# Nanobody substitutions at a helical surface of 7,8-dihydroneopterin aldolase

The surface of 7,8-dihydroneopterin aldolase covered by this nanobody (VHH) consisted of helices and their adjoining loops, where charged side chains lay among nonpolar groups and exposed backbone. All structures and changes in binding described here came from computation, not measurement.

Target sequence: MADKLLLEDVRFYGQHGLTKAEQTVGAWFSVDAELALDLGPAALSDDLGAAVDYGAVARRIVEIGTGQRVNLIERLAGLMADALLREFPAQEVRVRVRKLTPPLHGLVGTPAVELVRRRR

Starting nanobody sequence: QVQLQESGGGLVQAGGSLRLSCAASGTTYKIFAMGWYRQAPGKERELVAGILNDGYTNYADSVKGRFTISRDNAKNTVYLQMNSLKPEDTAVYYCAVGNSGALSSGESYKYWGQGTQVTVSS

Here is the predicted structure of the unmutated complex.
Amino acid sequence: MADKLLLEDVRFYGQHGLTKAEQTVGAWFSVDAELALDLGPAALSDDLGAAVDYGAVARRIVEIGTGQRVNLIERLAGLMADALLREFPAQEVRVRVRKLTPPLHGLVGTPAVELVRRRR
Amino acid sequence: QVQLQESGGGLVQAGGSLRLSCAASGTTYKIFAMGWYRQAPGKERELVAGILNDGYTNYADSVKGRFTISRDNAKNTVYLQMNSLKPEDTAVYYCAVGNSGALSSGESYKYWGQGTQVTVSS
């Protein structure tokens, strides 16, 4: 059982998708992230150096979401989950990516994927 | 509070080598990320190399193949072996540690050393 750092509703605009409309018009994306971390040192000490900077986590999500274009939201979630697992001292990372207003004919609802990655 | 002590700087001829060390003390937790930055006069501080506790590394393009970062987790010490030094490597070198592995971002590092001067003469 591990403590968690949570980020909810981290937003960015991107042109991810296979269709011409998605690639030219784009959409807003919303990302939730959970990082399984030991929060004990920060909780006991109030030491900034003991804590994982949630601002850094959010910036990394946005950098990945805006610094490239991909076809699939699964790929986007994979890139984010892999980067967060590599770059923060988390034992497990859960990432959910939602495409909020996709410019897709006939689509109702918000497509989303959720990926989990664990440190081996 | 984490305290960082750099050592190993100095004056060296172009083509020479130096090895920087930085020992971290005062921590009650395992240090995740360690790195070296440098700042030349009139320039912004820039990443040289970073290393995670599992050995994953990142290097600036300008030093790849010449510099090697390593760490000793038991001693909380990070090293920078600098070979084939050039005059443009002249700078103050700073050790940094943090809990984020965004090794290319200075914001990932929460504690910084006071720096050690490296001067490469031609």

Residues were numbered sequentially along each chain, not by an antibody scheme. Each round was built on the best design so far, the incumbent, and compared with it.

## Round 1: T28V

When T28V was introduced into the starting design, predicted binding was weakened. Binder T28, in CDR1, had no stable contact with the target, and the variant could not be placed reliably. Valine only exchanged a hydroxyl for a methyl group, and the contacts did not explain the loss. The starting design remained the incumbent.

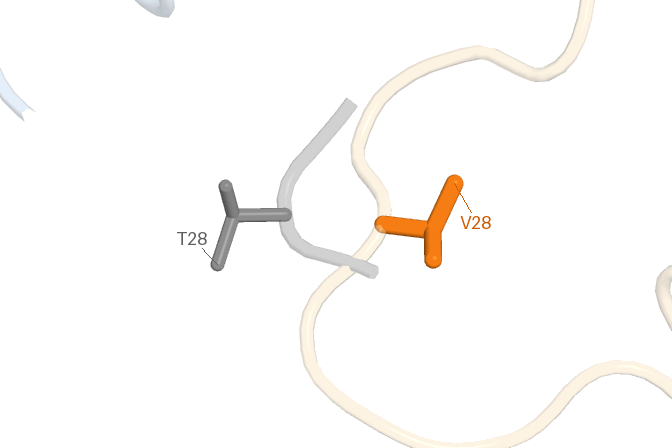
T28V overlaid on the earlier pose, with the old side chain gray and the new one orange; target residues, otherwise blue, are too distant to appear. These views use one predicted model apiece and draw its polar contacts as dashes; some don't hold up in repeat predictions, and the text doesn't count them.

## Round 2: F32W, N99S and E107Y

With F32W, N99S and E107Y, the modelled complex seemed more loosely bound. In CDR1, F32 had rested against target E87, F88 and P89. In CDR3, N99 had hydrogen-bonded to the backbone of target A50, and E107 had formed a salt bridge with target R59.

Serine may have been too short for that hydrogen bond, and tyrosine lacked the charge for the bridge. The variant had no dependable pose, however, and no single substitution could be blamed. None was kept.

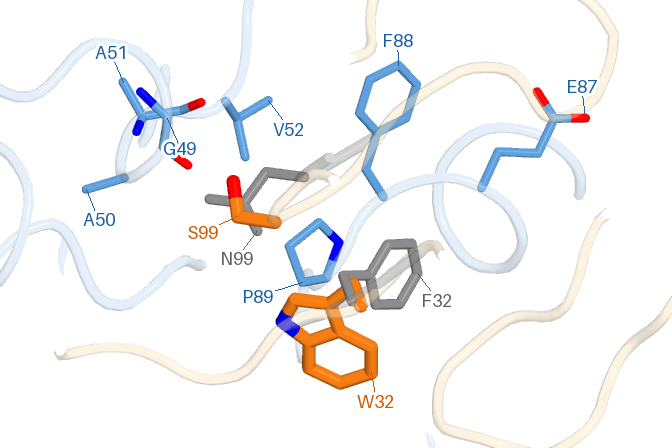
F32W and N99S overlaid on the earlier pose, beside target G49 to V52 and E87 to P89.

## Round 3: E107D

Note on E107D: predicted binding stayed about level. Aspartate kept the negative charge but was one methylene shorter, and the salt bridge to target R59 dwindled to a marginal contact. This suggested that the bridge contributed little in this design. The incumbent retained E107.

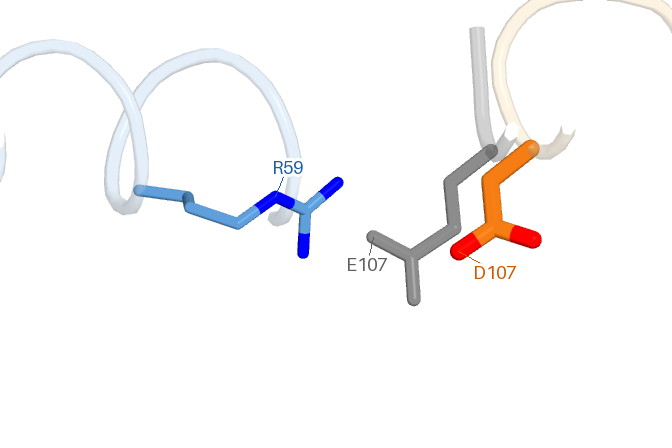
E107D beside target R59.

## Round 4: D54S, N99L and Y111F

The annotation for D54S, N99L and Y111F was affinity-reducing, as predicted. Binder D54, in CDR2, had paired with target R86. In CDR3, N99 had bonded to the backbone of target A50, while Y111 had hydrogen-bonded to target D47 and lain against G49.

Each substitution removed a charged or polar group used in those contacts. Their combined loss was a plausible cause, though the variant's position on the target was uncertain. The incumbent stood.

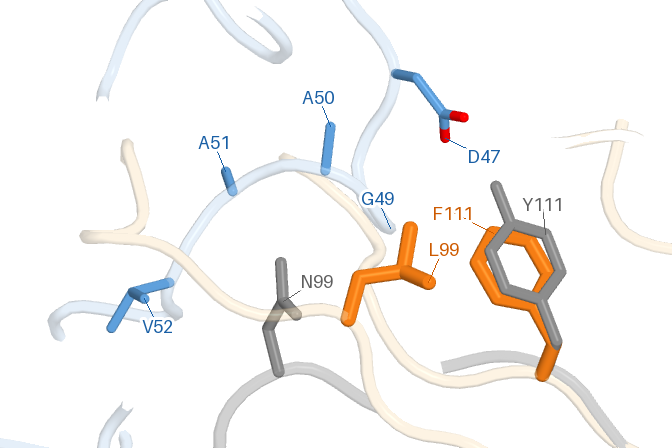
N99L and Y111F overlaid on the earlier pose, near target D47 and G49 to V52.

## Round 5: F32W, S100W and A102K

When introduced into this binder, F32W, S100W and A102K improved predicted binding. W32 kept the contacts with target E87, F88 and P89, reached R119, and hydrogen-bonded to the backbone of R86, as an indole NH can and a phenyl ring cannot. In CDR3, W100 covered target A56 as well as the F88 that serine had touched. Where A102 had grazed target E87, lysine lay along target R60 and E87 and formed a salt bridge with E63, despite the nearby positive charge of R60.

Binder N99 gained a hydrogen bond to the backbone of target A51, while binder Y29 and Y111 lost theirs to target G49 and D47. The larger side chains probably buried enough surface to outweigh those losses, although this round could not divide the credit. All three entered the incumbent.

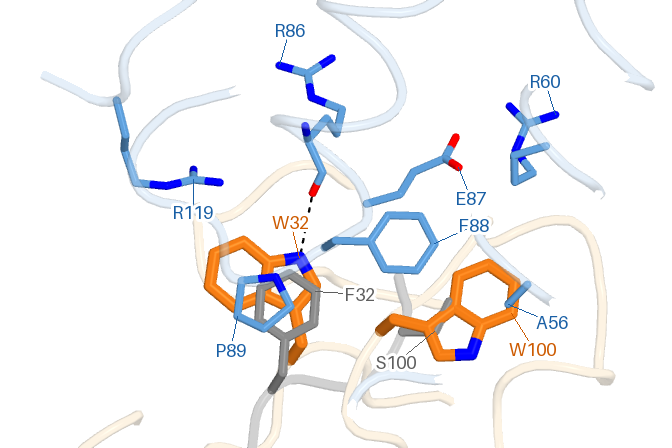
F32W and S100W among target A56, R60, R86 to P89 and R119.

## Round 6: T28V

When T28V was introduced into the new incumbent, computed binding was essentially unchanged. Threonine had brushed target P41, and valine found no lasting partner. Its binder neighbour Y29 gained contact with target D38 and lost contact with G49, perhaps an even trade. The penalty of round 1 thus appeared to depend on the surrounding design. T28 stayed.

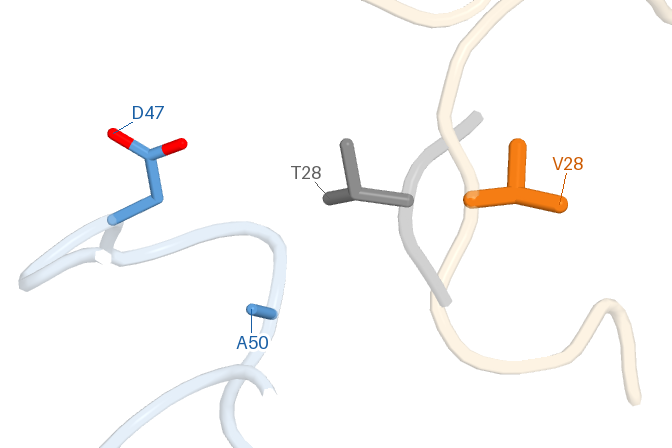
T28V near target D47 and A50.

## Round 7: Y29A, W100P and E107T

With Y29A, W100P and E107T, the predicted complex seemed far more loosely bound. The substitutions removed the CDR1 ring that lay on target G49 and A50, the indole that covered target A56 and F88, and the charge that paired with target R59. Proline may also have distorted CDR3 by restricting its backbone. No reliable pose emerged to separate these effects, and the variant was dropped.

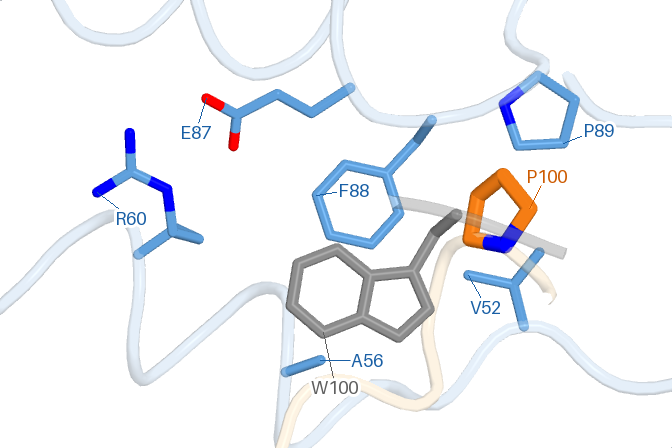
W100P overlaid on the earlier pose, with target V52, A56, R60 and E87 to P89.

## Round 8: L52F

Note on L52F: computed binding went down. At this CDR2 position, phenylalanine leaned on target R86 as leucine had. However, binder W32 lost its hydrogen bond to the backbone of target R86 and its packing against E87. The bulkier ring may have shifted the binder's seating, a cost that new contacts with target G49 and D53 apparently did not repay. L52 was retained.

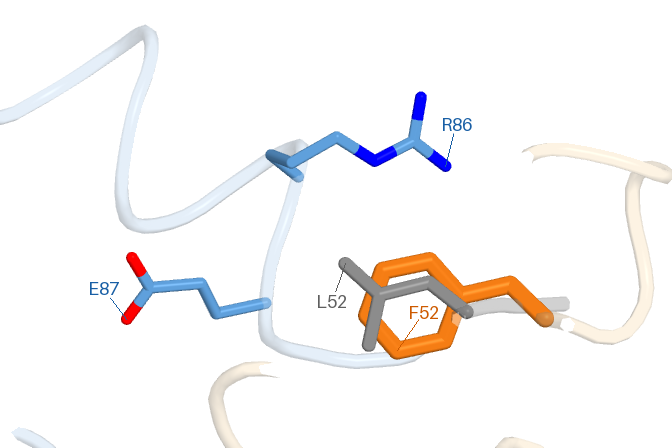
L52F beside target R86 and E87.

## Round 9: L52A

L52A was annotated as affinity-reducing in the prediction. Alanine scarcely reached target R86. Binder W32 now lay against that residue but again lost the hydrogen bond to its backbone, and binder K102 lost its bridge to target E63. Since both a larger and a smaller side chain fared worse, leucine seemed suitably sized to support the neighbouring contacts, and it stayed.

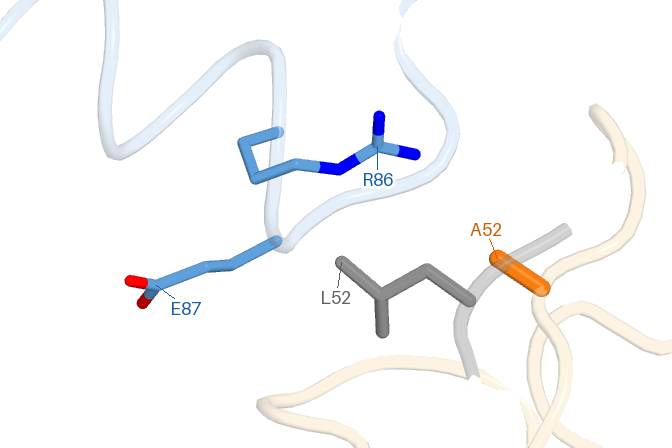
L52A beside target R86 and E87.

## Round 10: Y29F, K102A and E107D

When introduced together, Y29F, K102A and E107D impaired modelled binding. F29 preserved the packing against target G49 and A50. A102 gave up the salt bridge to target E63 and only skimmed R60 and E87, while D107 hardly reached target R59. Because E107D alone had been neutral in an earlier design, losing the lysine was the likeliest cause, although it was not isolated. The incumbent was unchanged.

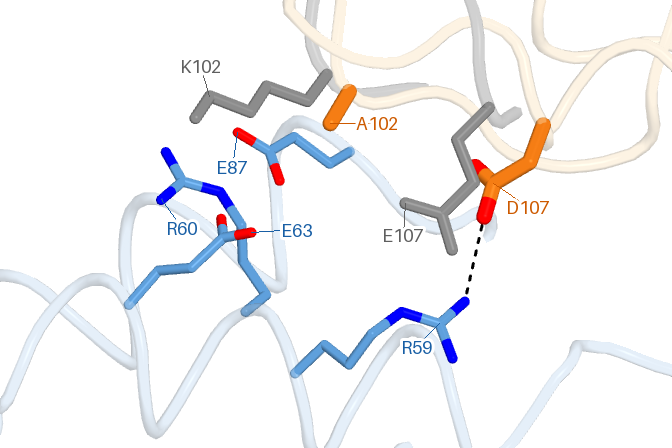
K102A and E107D with target R59, R60, E63 and E87.

## Round 11: W100S

When W100S was introduced into the incumbent, predicted binding was weakened. Serine still touched target F88 but no longer reached A56, and binder W32 lost its packing against target E87. Contacts regained by binder Y29, K110 and Y111 did not compensate. This reversal isolated one part of round 5 and supported a contribution from W100, probably through its broad nonpolar face. The tryptophan was kept.

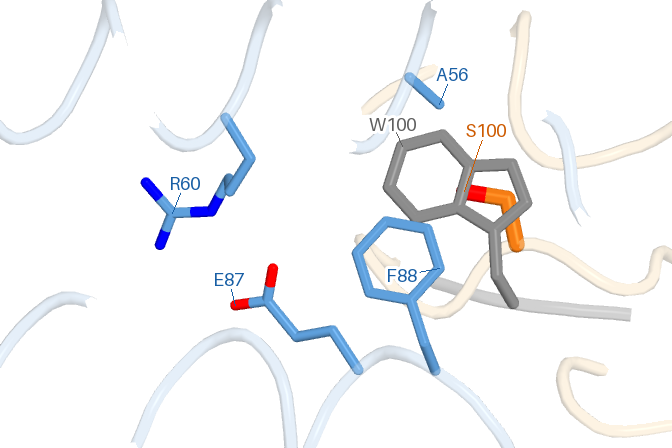
W100S with target A56, R60, E87 and F88.

## Round 12: D54T

With D54T, the modelled complex seemed more tightly bound. The CDR2 salt bridge to target R86 disappeared, and threonine made only a glancing contact with target R119. The gains lay elsewhere: binder W32 added a hydrogen bond to the backbone of target E87, and binder W100 packed against that same residue. Releasing the bridge may have let both tryptophans settle more closely. T54 was carried forward.

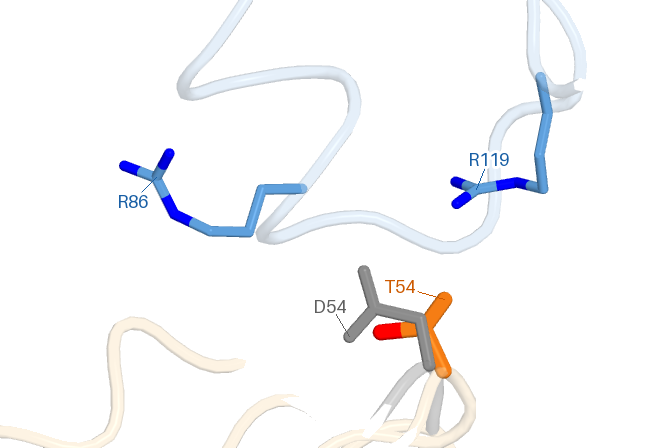
D54T near target R86 and R119.

## Round 13: K30R, Y56N, G101I and Y111L

Note on K30R, Y56N, G101I and Y111L: predicted binding fell steeply. Binder K30, in CDR1, and Y111 had only grazed target P89 and G49, respectively. Y56, in CDR2, had packed against target R86, and G101, in CDR3, had made a backbone-to-backbone hydrogen bond with target E87.

Asparagine removed an aromatic face suited to arginine, and branched isoleucine may have blocked the close approach that glycine allowed. Without a trustworthy pose, both explanations remained tentative. The set was discarded.

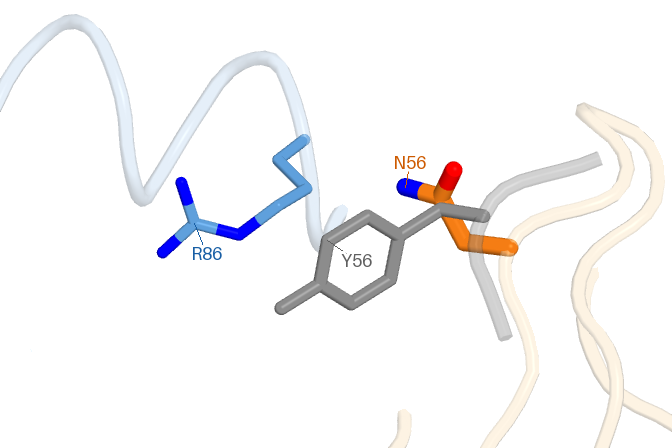
Y56N beside target R86.

## Round 14: Y29F, W32F and E107D

The computed annotation for Y29F, W32F and E107D was strongly affinity-reducing. F32 still touched target E87, F88 and P89, but lost R119 and the hydrogen bonds to the backbone of R86 and E87. F29 kept target G49 but lost A50, and D107 this time preserved the bridge to target R59. Binder W100 also came away from target R60 and E87.

The contacts pointed to the missing indole at position 32 as the main cause, though the other substitutions could have contributed. None was adopted.

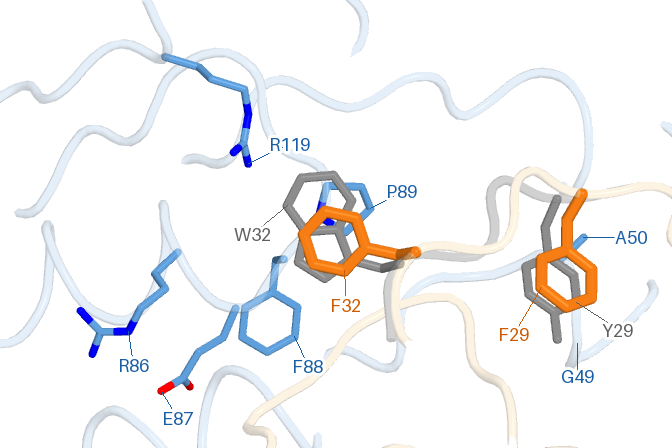
W32F and Y29F with target G49, A50, R86 to P89 and R119.

## Round 15: T28V, G106S, S108G and Y111S

When introduced into this binder, T28V, G106S, S108G and Y111S improved predicted binding. T28 had by now acquired a hydrogen bond to target D47, which valine exchanged for light contacts with target P41, D47, G49 and A50. CDR3 positions 106 and 108 had no persistent target contact before or after, and S111 lost tyrosine's faint contact with target G49.

Binder Y29 eased off target G49, while binder K110 gained hydrogen bonds to the backbone of target G49 and A51. A rearranged CDR3 may have brought the lysine within reach, but no substitution could be credited alone. All four joined the incumbent.

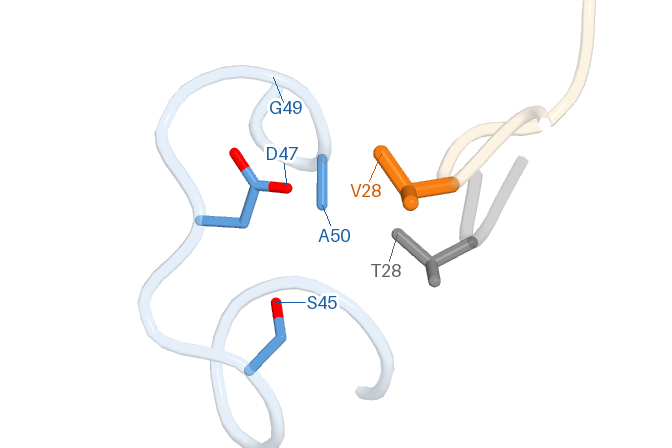
T28V near target S45, D47, G49 and A50.

## Round 16: V28N, Y29N, E107Q and K110R

When V28N, Y29N, E107Q and K110R were introduced into the incumbent, computed binding was weakened. N28 lost valine's light contacts, whereas N29 packed against target G49 and A50 more closely than tyrosine had and bonded to the G49 backbone. Q107 traded the salt bridge with target R59 for a hydrogen bond to E63. R110 lost lysine's bonds to the backbone of target G49 and A51 and merely brushed D53.

Arginine's broad, flat tip may have fitted that loop poorly despite its conserved charge, though its effect was not isolated. The incumbent stood.

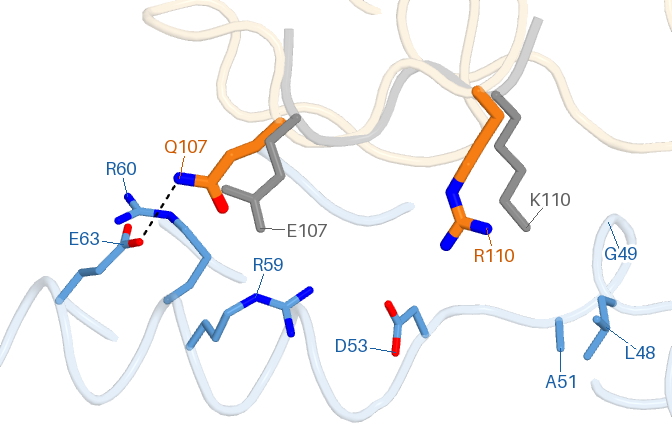
K110R and E107Q with target residues including G49, A51, D53, R59 and E63.

## Round 17: Y29G, L52P, G101I and E107G

With Y29G, L52P, G101I and E107G, the predicted complex seemed much more loosely bound. Y29 had lightly touched target G49 and A50, L52 had leaned on target R86, G101 had bonded to the backbone of target E87, and E107 had paired with target R59. Every substitution added or removed a glycine or proline, so all three CDRs may have changed shape. The variant could not be positioned with confidence and was not kept.

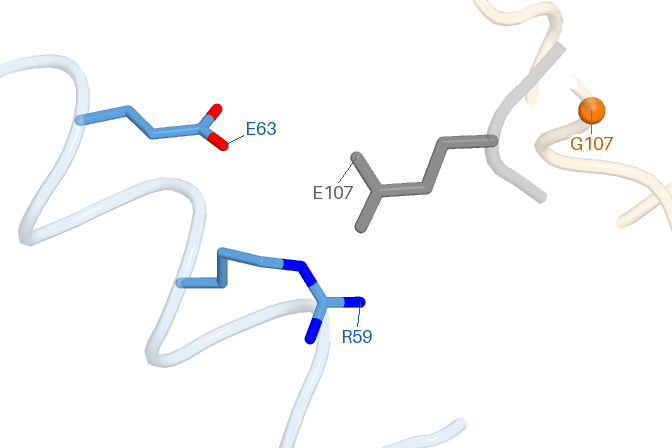
E107G overlaid on the earlier pose, near target R59 and E63.

## The final design and what the target wants

The best design was that of round 15, carrying T28V, F32W, D54T, S100W, A102K, G106S, S108G and Y111S. Its predicted binding was far better than that of the starting nanobody, and its interface was modelled with confidence.

Final nanobody sequence: QVQLQESGGGLVQAGGSLRLSCAASGTVYKIWAMGWYRQAPGKERELVAGILNTGYTNYADSVKGRFTISRDNAKNTVYLQMNSLKPEDTAVYYCAVGNWGKLSSSEGYKSWGQGTQVTVSS

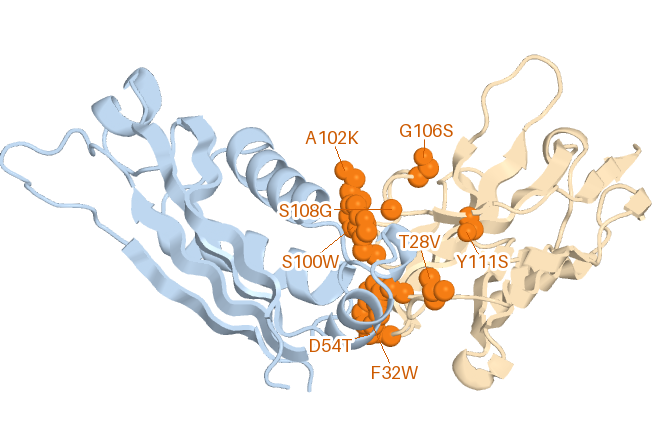
The whole final complex, with the target pale blue, the binder pale orange and the side chains that differ from the start as orange spheres.

The predictions favored large aromatic side chains around target R86 to P89. Tryptophan at binder position 100, spanning target A56, R60, E87 and F88, had direct support from a single reversal. Tryptophan at 32 combined packing with hydrogen bonds to the target backbone, although it was only tested alongside other substitutions. Near target R86, binder position 52 preferred leucine to phenylalanine or alanine, and position 54 preferred neutral threonine to a salt-bridging aspartate.

With less certainty, since the evidence came from grouped substitutions, the predictions favored an aromatic residue at binder position 56, glycine at 101 against the backbone of target E87, lysine at 102 reaching target E63, and lysine at 110 bonding to the backbone of target G49 and A51. Binder E107 paired with target R59, but shortening it alone was tolerated. The changes to avoid were shrinking either tryptophan or resizing L52, and probably also crowding position 101 or placing proline at the contacting positions 52 and 100.